Tuning a nanobody against Shewanella cellulose synthase

The target is a cellulose synthase protein from Shewanella, possibly just one domain of it. The site combines a loop running from residue 54 to 61, nearby helical leucines, a helix end and turn at 124 to 130, and a strand surface around 148 to 150. The binder is a nanobody of 119 residues, numbered sequentially rather than by an antibody scheme. Nothing here is measured: all structures and effects on binding are model predictions.

Target sequence: MNNGSQPMRYLEQQHCSKQWRLVIDSLSSVLATLEPAQKQLLMQRTGEEMARSLRLDVQPSLAALNKFLNDFWYELDWGYVDIGLKQDKLYLEHYHTPVPYGRCDSHAYVALSLLLEGFYSAVLEQQGGDATAKVMFMQSGNPMIFEYKNQEQA

Starting nanobody: QVQLVESGGGLVQAGGSLRLSCGASGTSISDIGMGWYRQASGKQRELVASIIFEDFTFYADSVKGRFTISRDNAKNTVYLQMNSLKPEDTAVYYCKATLRRSGITYNYWGQGTQVTVSS

Predicted starting complex, target first:
Amino acid sequence: MNNGSQPMRYLEQQHCSKQWRLVIDSLSSVLATLEPAQKQLLMQRTGEEMARSLRLDVQPSLAALNKFLNDFWYELDWGYVDIGLKQDKLYLEHYHTPVPYGRCDSHAYVALSLLLEGFYSAVLEQQGGDATAKVMFMQSGNPMIFEYKNQEQA
Amino acid sequence: QVQLVESGGGLVQAGGSLRLSCGASGTSISDIGMGWYRQASGKQRELVASIIFEDFTFYADSVKGRFTISRDNAKNTVYLQMNSLKPEDTAVYYCKATLRRSGITYNYWGQGTQVTVSS
């Protein structure tokens, strides 16, 4: 049972409640059968709906936004985010998501990354960002790294 | 009622500069997202620059390095400093304010100010 991963396996189990685990696993299997564009649309829209449920007013600072979102993530047991600027670019680093890097199949991890793209893009739009600027997944791992960038440049 | 009034537009030679102003009334700009958009004849309105949170600024790639958004909370005014203007910057420039309260987003737009850059 040990492969250097017993504590990690325990931690992963704590991140997903028993009542939802089968549902999430089943949804991930169905998502794997969709065309990539369909999966992207579905998951990004799901993230947008999660953001729409927030009672998040325009925040006076990045630190205030970061605190609000981490209160939200804490309540969901979805880890935490560290939002900051590097060379005038806005990055979001999300730690300890319910689908851990390195253990998940690529479909569930990709689905989560797309969901978070939709969620964070909608959050920044709610804060006054333009609808054509998007939060895009940049780097897998812990943290998952996202960057706020112009979609039109693609 | 939130009202936005743009000023400072006009005709300028390529390479020149203009400073646009957006005066807000009915709310404090320190608590809201502010931005500048433009619409050239026959095209869709597009983002130029936004300022959200305390001082996070975001620019369209086409204007980065040439345009600067700023605000003066005491005057309740947002500015767009436009340097090194090009003929393709010719457009009507609009100010936008975004408020969000209890999960409801309110977007307000000014009437626009014309900027014409001659070659």

Each variant is made from the incumbent, the best design so far, and compared with it. Substitutions are always in the nanobody.

The first variant is F58M, in CDR2, where the phenylalanine rests against the target's A133, Y148, K149 and N150. The substitution is computed to be favorable, and the variant becomes the incumbent. Methionine keeps only Y148 and N150, and the binder's R100 stops packing against target L56. With fewer contacts, the gain may come from a flexible chain fitting this strand surface more comfortably than a rigid ring.

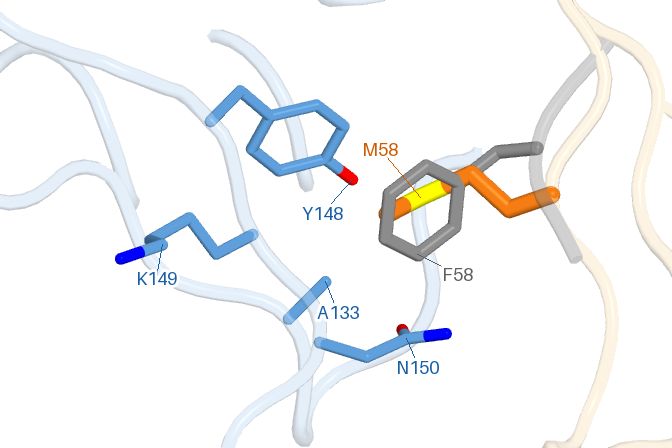
F58M beside target A133, Y148, K149 and N150, with the old side chain in gray, the new one in orange and target residues in blue. Here and below, any dashes link polar atoms that lie close in one sampled model; a bond that most other predictions lack is treated as absent in the text.

S102R changes a CDR3 serine that only grazes target D57. The computed effect is neutral, so serine stays. Arginine makes a backbone hydrogen bond to D57, and the binder's R100 regains target L56, but no salt bridge appears to put the new charge to use.

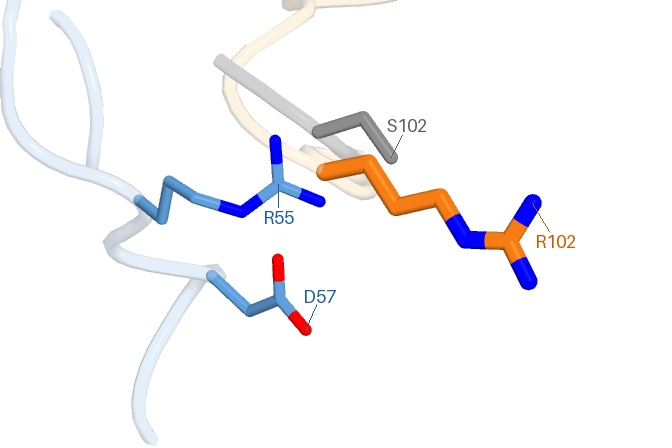
S102R with target R55 and D57.

Also in CDR3, T98L replaces a threonine lying against target G128. This is computed to make little difference and is not kept. Leucine covers the same glycine, while the binder's R100 loses a hydrogen bond to the backbone of target L54. The extra bulk apparently finds nothing more to grip.

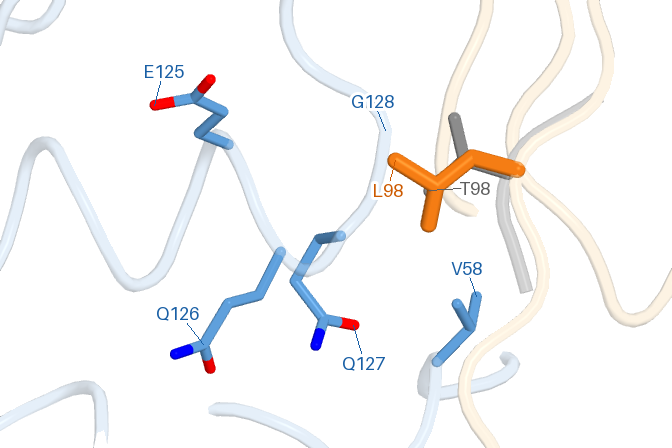
T98L with target V58, E125, Q126, Q127 and G128.

M58L swaps the methionine touching target Y148 and N150 for leucine. The result is computed to be unfavorable, and methionine remains. Leucine holds Y148 but loses N150. Since methionine outperforms both a ring and a branched chain, its slender, adaptable shape probably matters more than hydrophobicity alone.

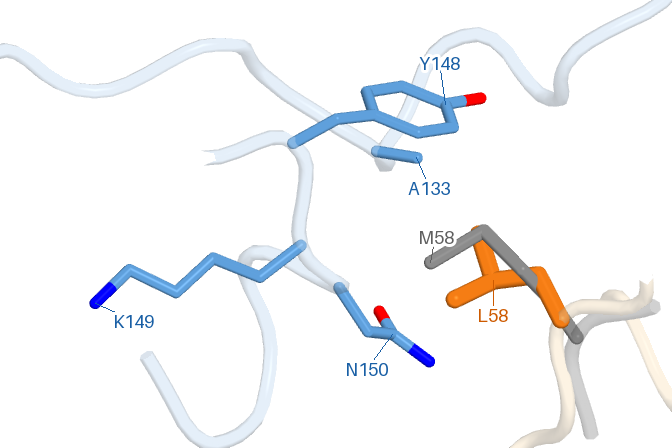
M58L with target A133, Y148, K149 and N150.

In CDR2, I52V shortens an isoleucine that sits on target G128. The change is computed to be unfavorable and is dropped. Valine still touches G128, so the contacts offer no clear explanation, though one less carbon may leave the fit looser.

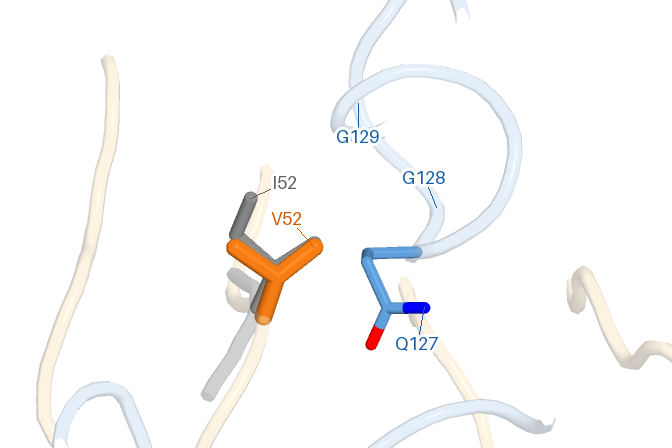
I52V with target Q127, G128 and G129.

F56L alters the CDR2 phenylalanine nestled against target L85, L90 and Y148. The incumbent holds, as leucine is computed to be unfavorable. Only L90 stays in contact. Elsewhere, the binder's F53 loses target L124, and its R100 loses the hydrogen bond to target L54. A broad ring seems necessary to span this hydrophobic patch.

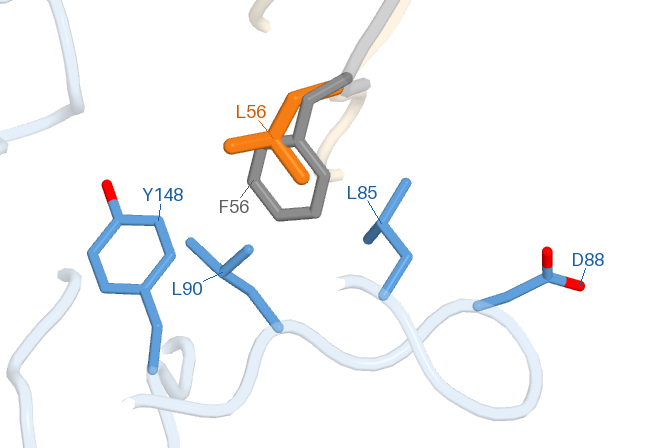
F56L with target L85, D88, L90 and Y148.

E54G removes a CDR2 glutamate side chain at a position that just brushes target P60 and S61. This substitution is computed to be favorable and joins F58M in the incumbent. Glycine makes only a faint contact with P60, so new packing is not the explanation. It may free the loop's backbone, or spare the cost of holding an unpaired charge near the interface.

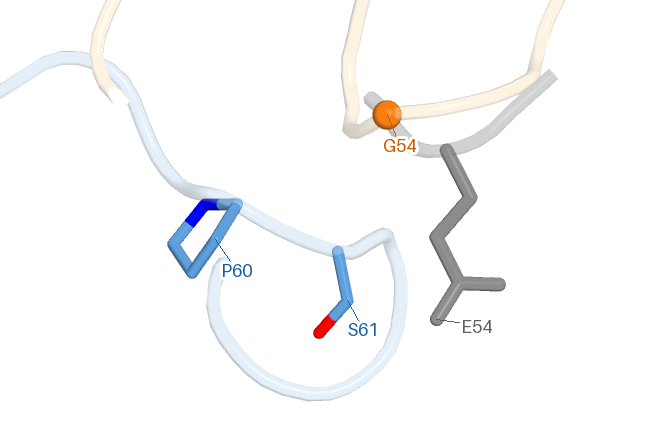
E54G with target P60 and S61.

S102R returns on this new background, where the serine again barely reaches target D57. The computed outcome is essentially unchanged, and serine is retained. Arginine skims target R55 and D57, and the binder's R100 gains a hydrogen bond to target Q126. Position 102 looks too peripheral for this swap to matter.

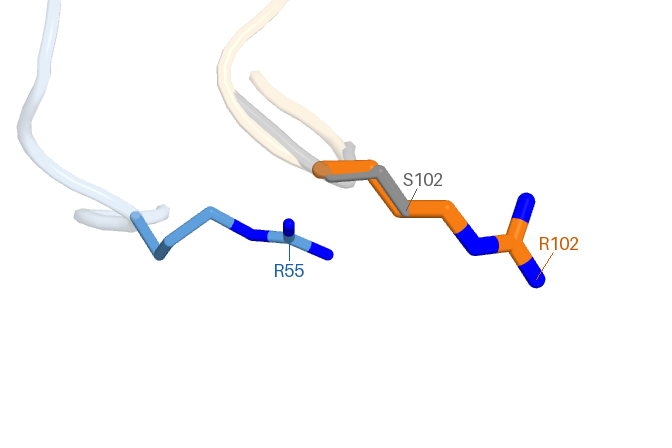
S102R with target R55.

The next variant pairs S30I in CDR1 with F53L in CDR2. The serine lightly touches target P60, while the phenylalanine presses against target S61, L62, L65, L124 and Q127. Together the substitutions are computed to be favorable, and both enter the incumbent. Isoleucine grazes Q59 and P60. Leucine gives up L124, adds Q59 and forms a backbone-to-backbone hydrogen bond with L62, while the binder's G54 forms another with target P60. The smaller side chain may let the two backbones settle together, but neither substitution is tested alone, so the credit cannot be divided.

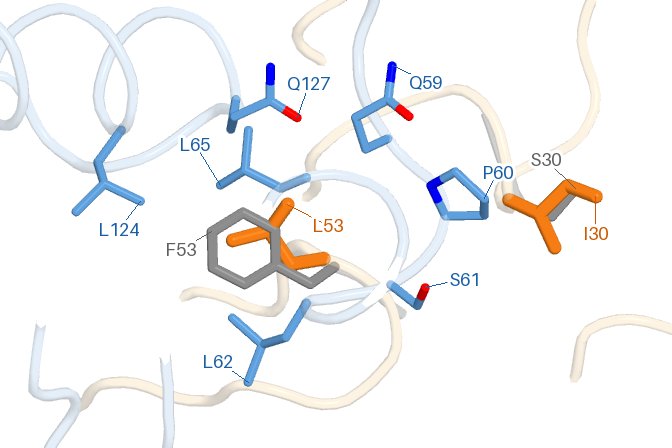
F53L and S30I with target Q59, P60, S61, L62, L65, L124 and Q127.

I52L rearranges the branching of an isoleucine that now contacts both Q127 and G128 on the target. Leucine is computed to be unfavorable, so isoleucine stays. The contact with G128 disappears, and the binder's L53 loses target Q59. The two side chains are the same size, which suggests that shape decides how well they cover this turn.

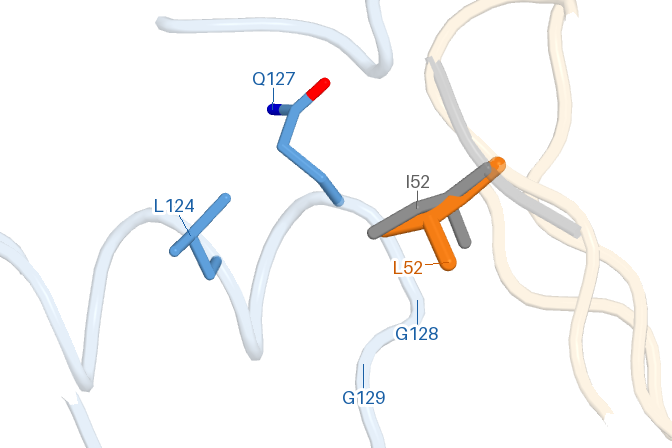
I52L with target L124, Q127, G128 and G129.

G33Y in CDR1 comes together with L99H in CDR3. The glycine has marginal contacts with target V58, Q127 and G128, and the leucine has one with V58. The pair is computed to be strongly unfavorable and is discarded. Tyrosine packs against all three of the glycine's neighbors and hydrogen bonds to Q127 and the backbone of Q59, while histidine has no lasting target contact. Meanwhile, binder I52 loses target Q127, binder L53 loses target Q59, and binder Y59 loses its backbone hydrogen bond to target N150. Tyrosine may be displacing CDR2, or histidine may be disturbing CDR3; this variant cannot separate the two.

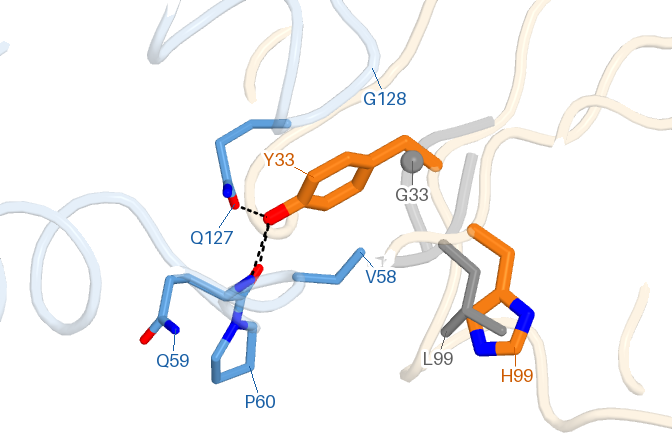
G33Y and L99H with target V58, Q59, P60, Q127 and G128.

G54L puts a side chain on the glycine whose backbone hydrogen bonds to target P60. The substitution is computed to be unfavorable, leaving glycine in place. Leucine preserves that bond and adds packing on target S61, but the binder's L53 loses its backbone bond to target L62. Glycine now outperforms both a charged and a hydrophobic residue, which points to backbone freedom or limited room more than charge.

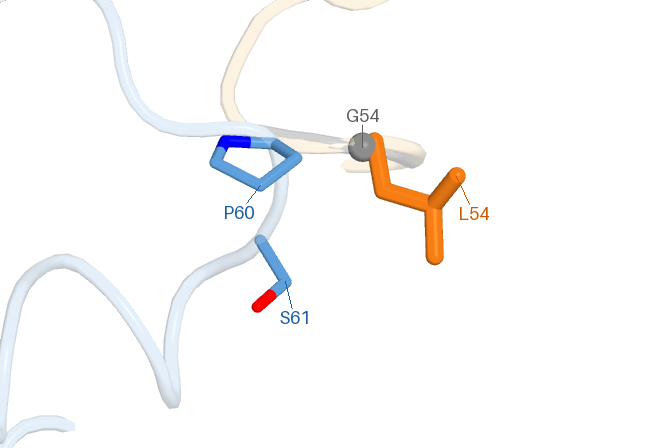
G54L with target P60 and S61.

I52F places a ring where isoleucine meets target Q127 and G128. It is computed to be about even with the incumbent and is not adopted. Phenylalanine keeps both contacts and extends to target G129 and Y148, without a net benefit. The two better residues at this position both cover Q127 and G128 on this background, although the contacts alone do not explain why valine fell short earlier.

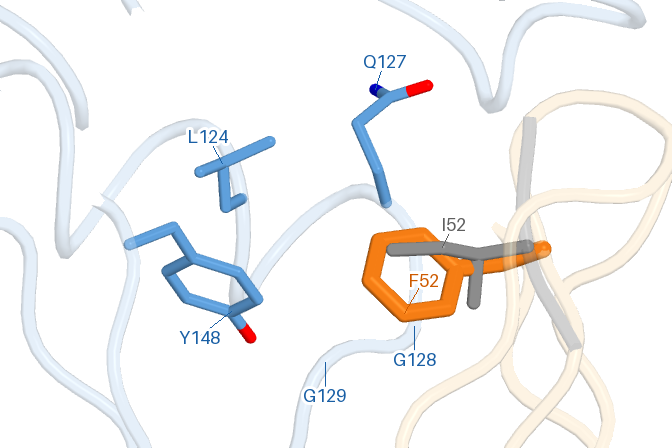
I52F with target L124, Q127, G128, G129 and Y148.

D31R reverses the charge of a CDR1 aspartate that scarcely touches target V58. The computed effect is negligible, and aspartate stays. Arginine makes the same faint contact, so neither charge seems to have a partner on the target.

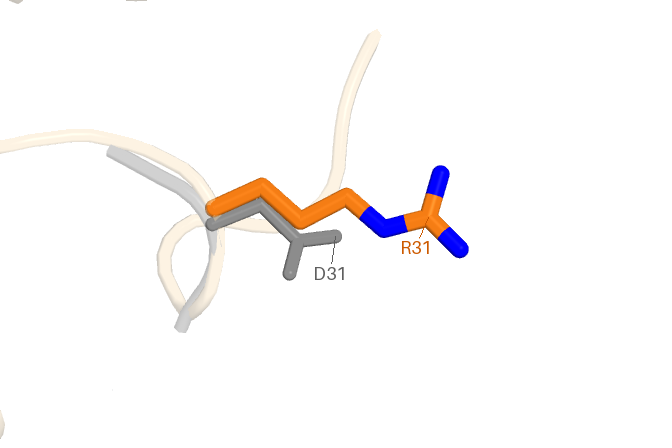
D31R, with no target residue close enough to be drawn.

R100Y replaces the CDR3 arginine that hydrogen bonds to the backbone of target L54 and L56 and lies against target D57 and Q126. This is computed to be strongly unfavorable, and arginine is kept. Tyrosine packs on L56 and Q126 and hydrogen bonds to Q126, but both backbone bonds and the D57 contact are gone. Arginine's long reach and multiple hydrogen bond donors probably suit this loop in a way that a single hydroxyl cannot.

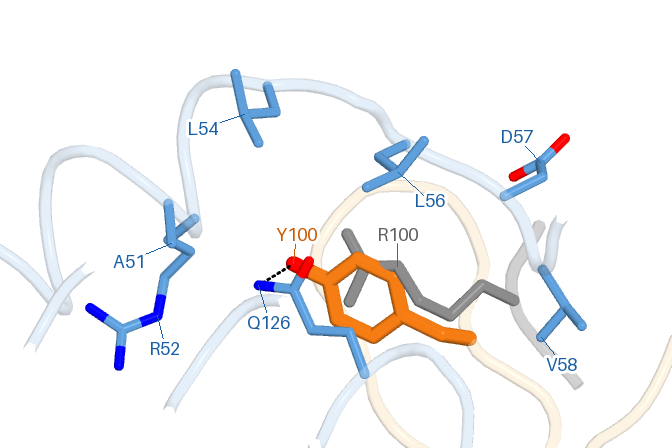
R100Y with target A51, R52, L54, L56, D57, V58 and Q126.

The best design overall carries S30I, F53L, E54G and F58M. It is computed to be far more favorable than the start, and its interface is predicted with confidence.

Final nanobody: QVQLVESGGGLVQAGGSLRLSCGASGTSIIDIGMGWYRQASGKQRELVASIILGDFTMYADSVKGRFTISRDNAKNTVYLQMNSLKPEDTAVYYCKATLRRSGITYNYWGQGTQVTVSS

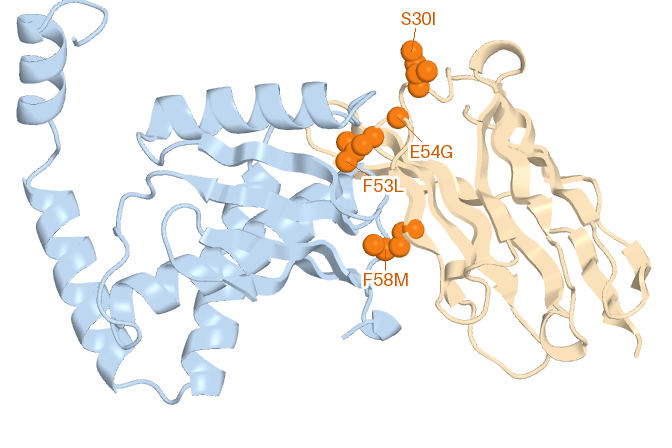
The final complex, with the target in pale blue, the nanobody in pale orange and side chains that differ from the start as orange spheres.

The predictions favor an interface carried by CDR2, with an anchor in CDR3. In CDR2, they favor isoleucine at 52, or equally phenylalanine, over the target's Q127 and G128, and a phenylalanine at 56 across target L85, L90 and Y148. Flexible methionine suits position 58, against target Y148 and N150. Leucine at 53, tested only alongside isoleucine at 30, and glycine at 54 pair their backbones with target L62 and P60. In CDR3, arginine at 100 holds the backbone of target L54 and L56. The binder's framework residues Y37 and L47 also meet target D130, though they are never varied.

The predictions argue against valine or leucine at 52, glutamate or leucine at 54, leucine at 56 or 58, tyrosine at 100, and the combination of G33Y and L99H. Arginine at 31 or 102 and leucine at 98 bring no computed gain. Across these variants, extra contacts do not reliably help, and the favored side chains are generally those that fit without disturbing their neighbors' hold on the target.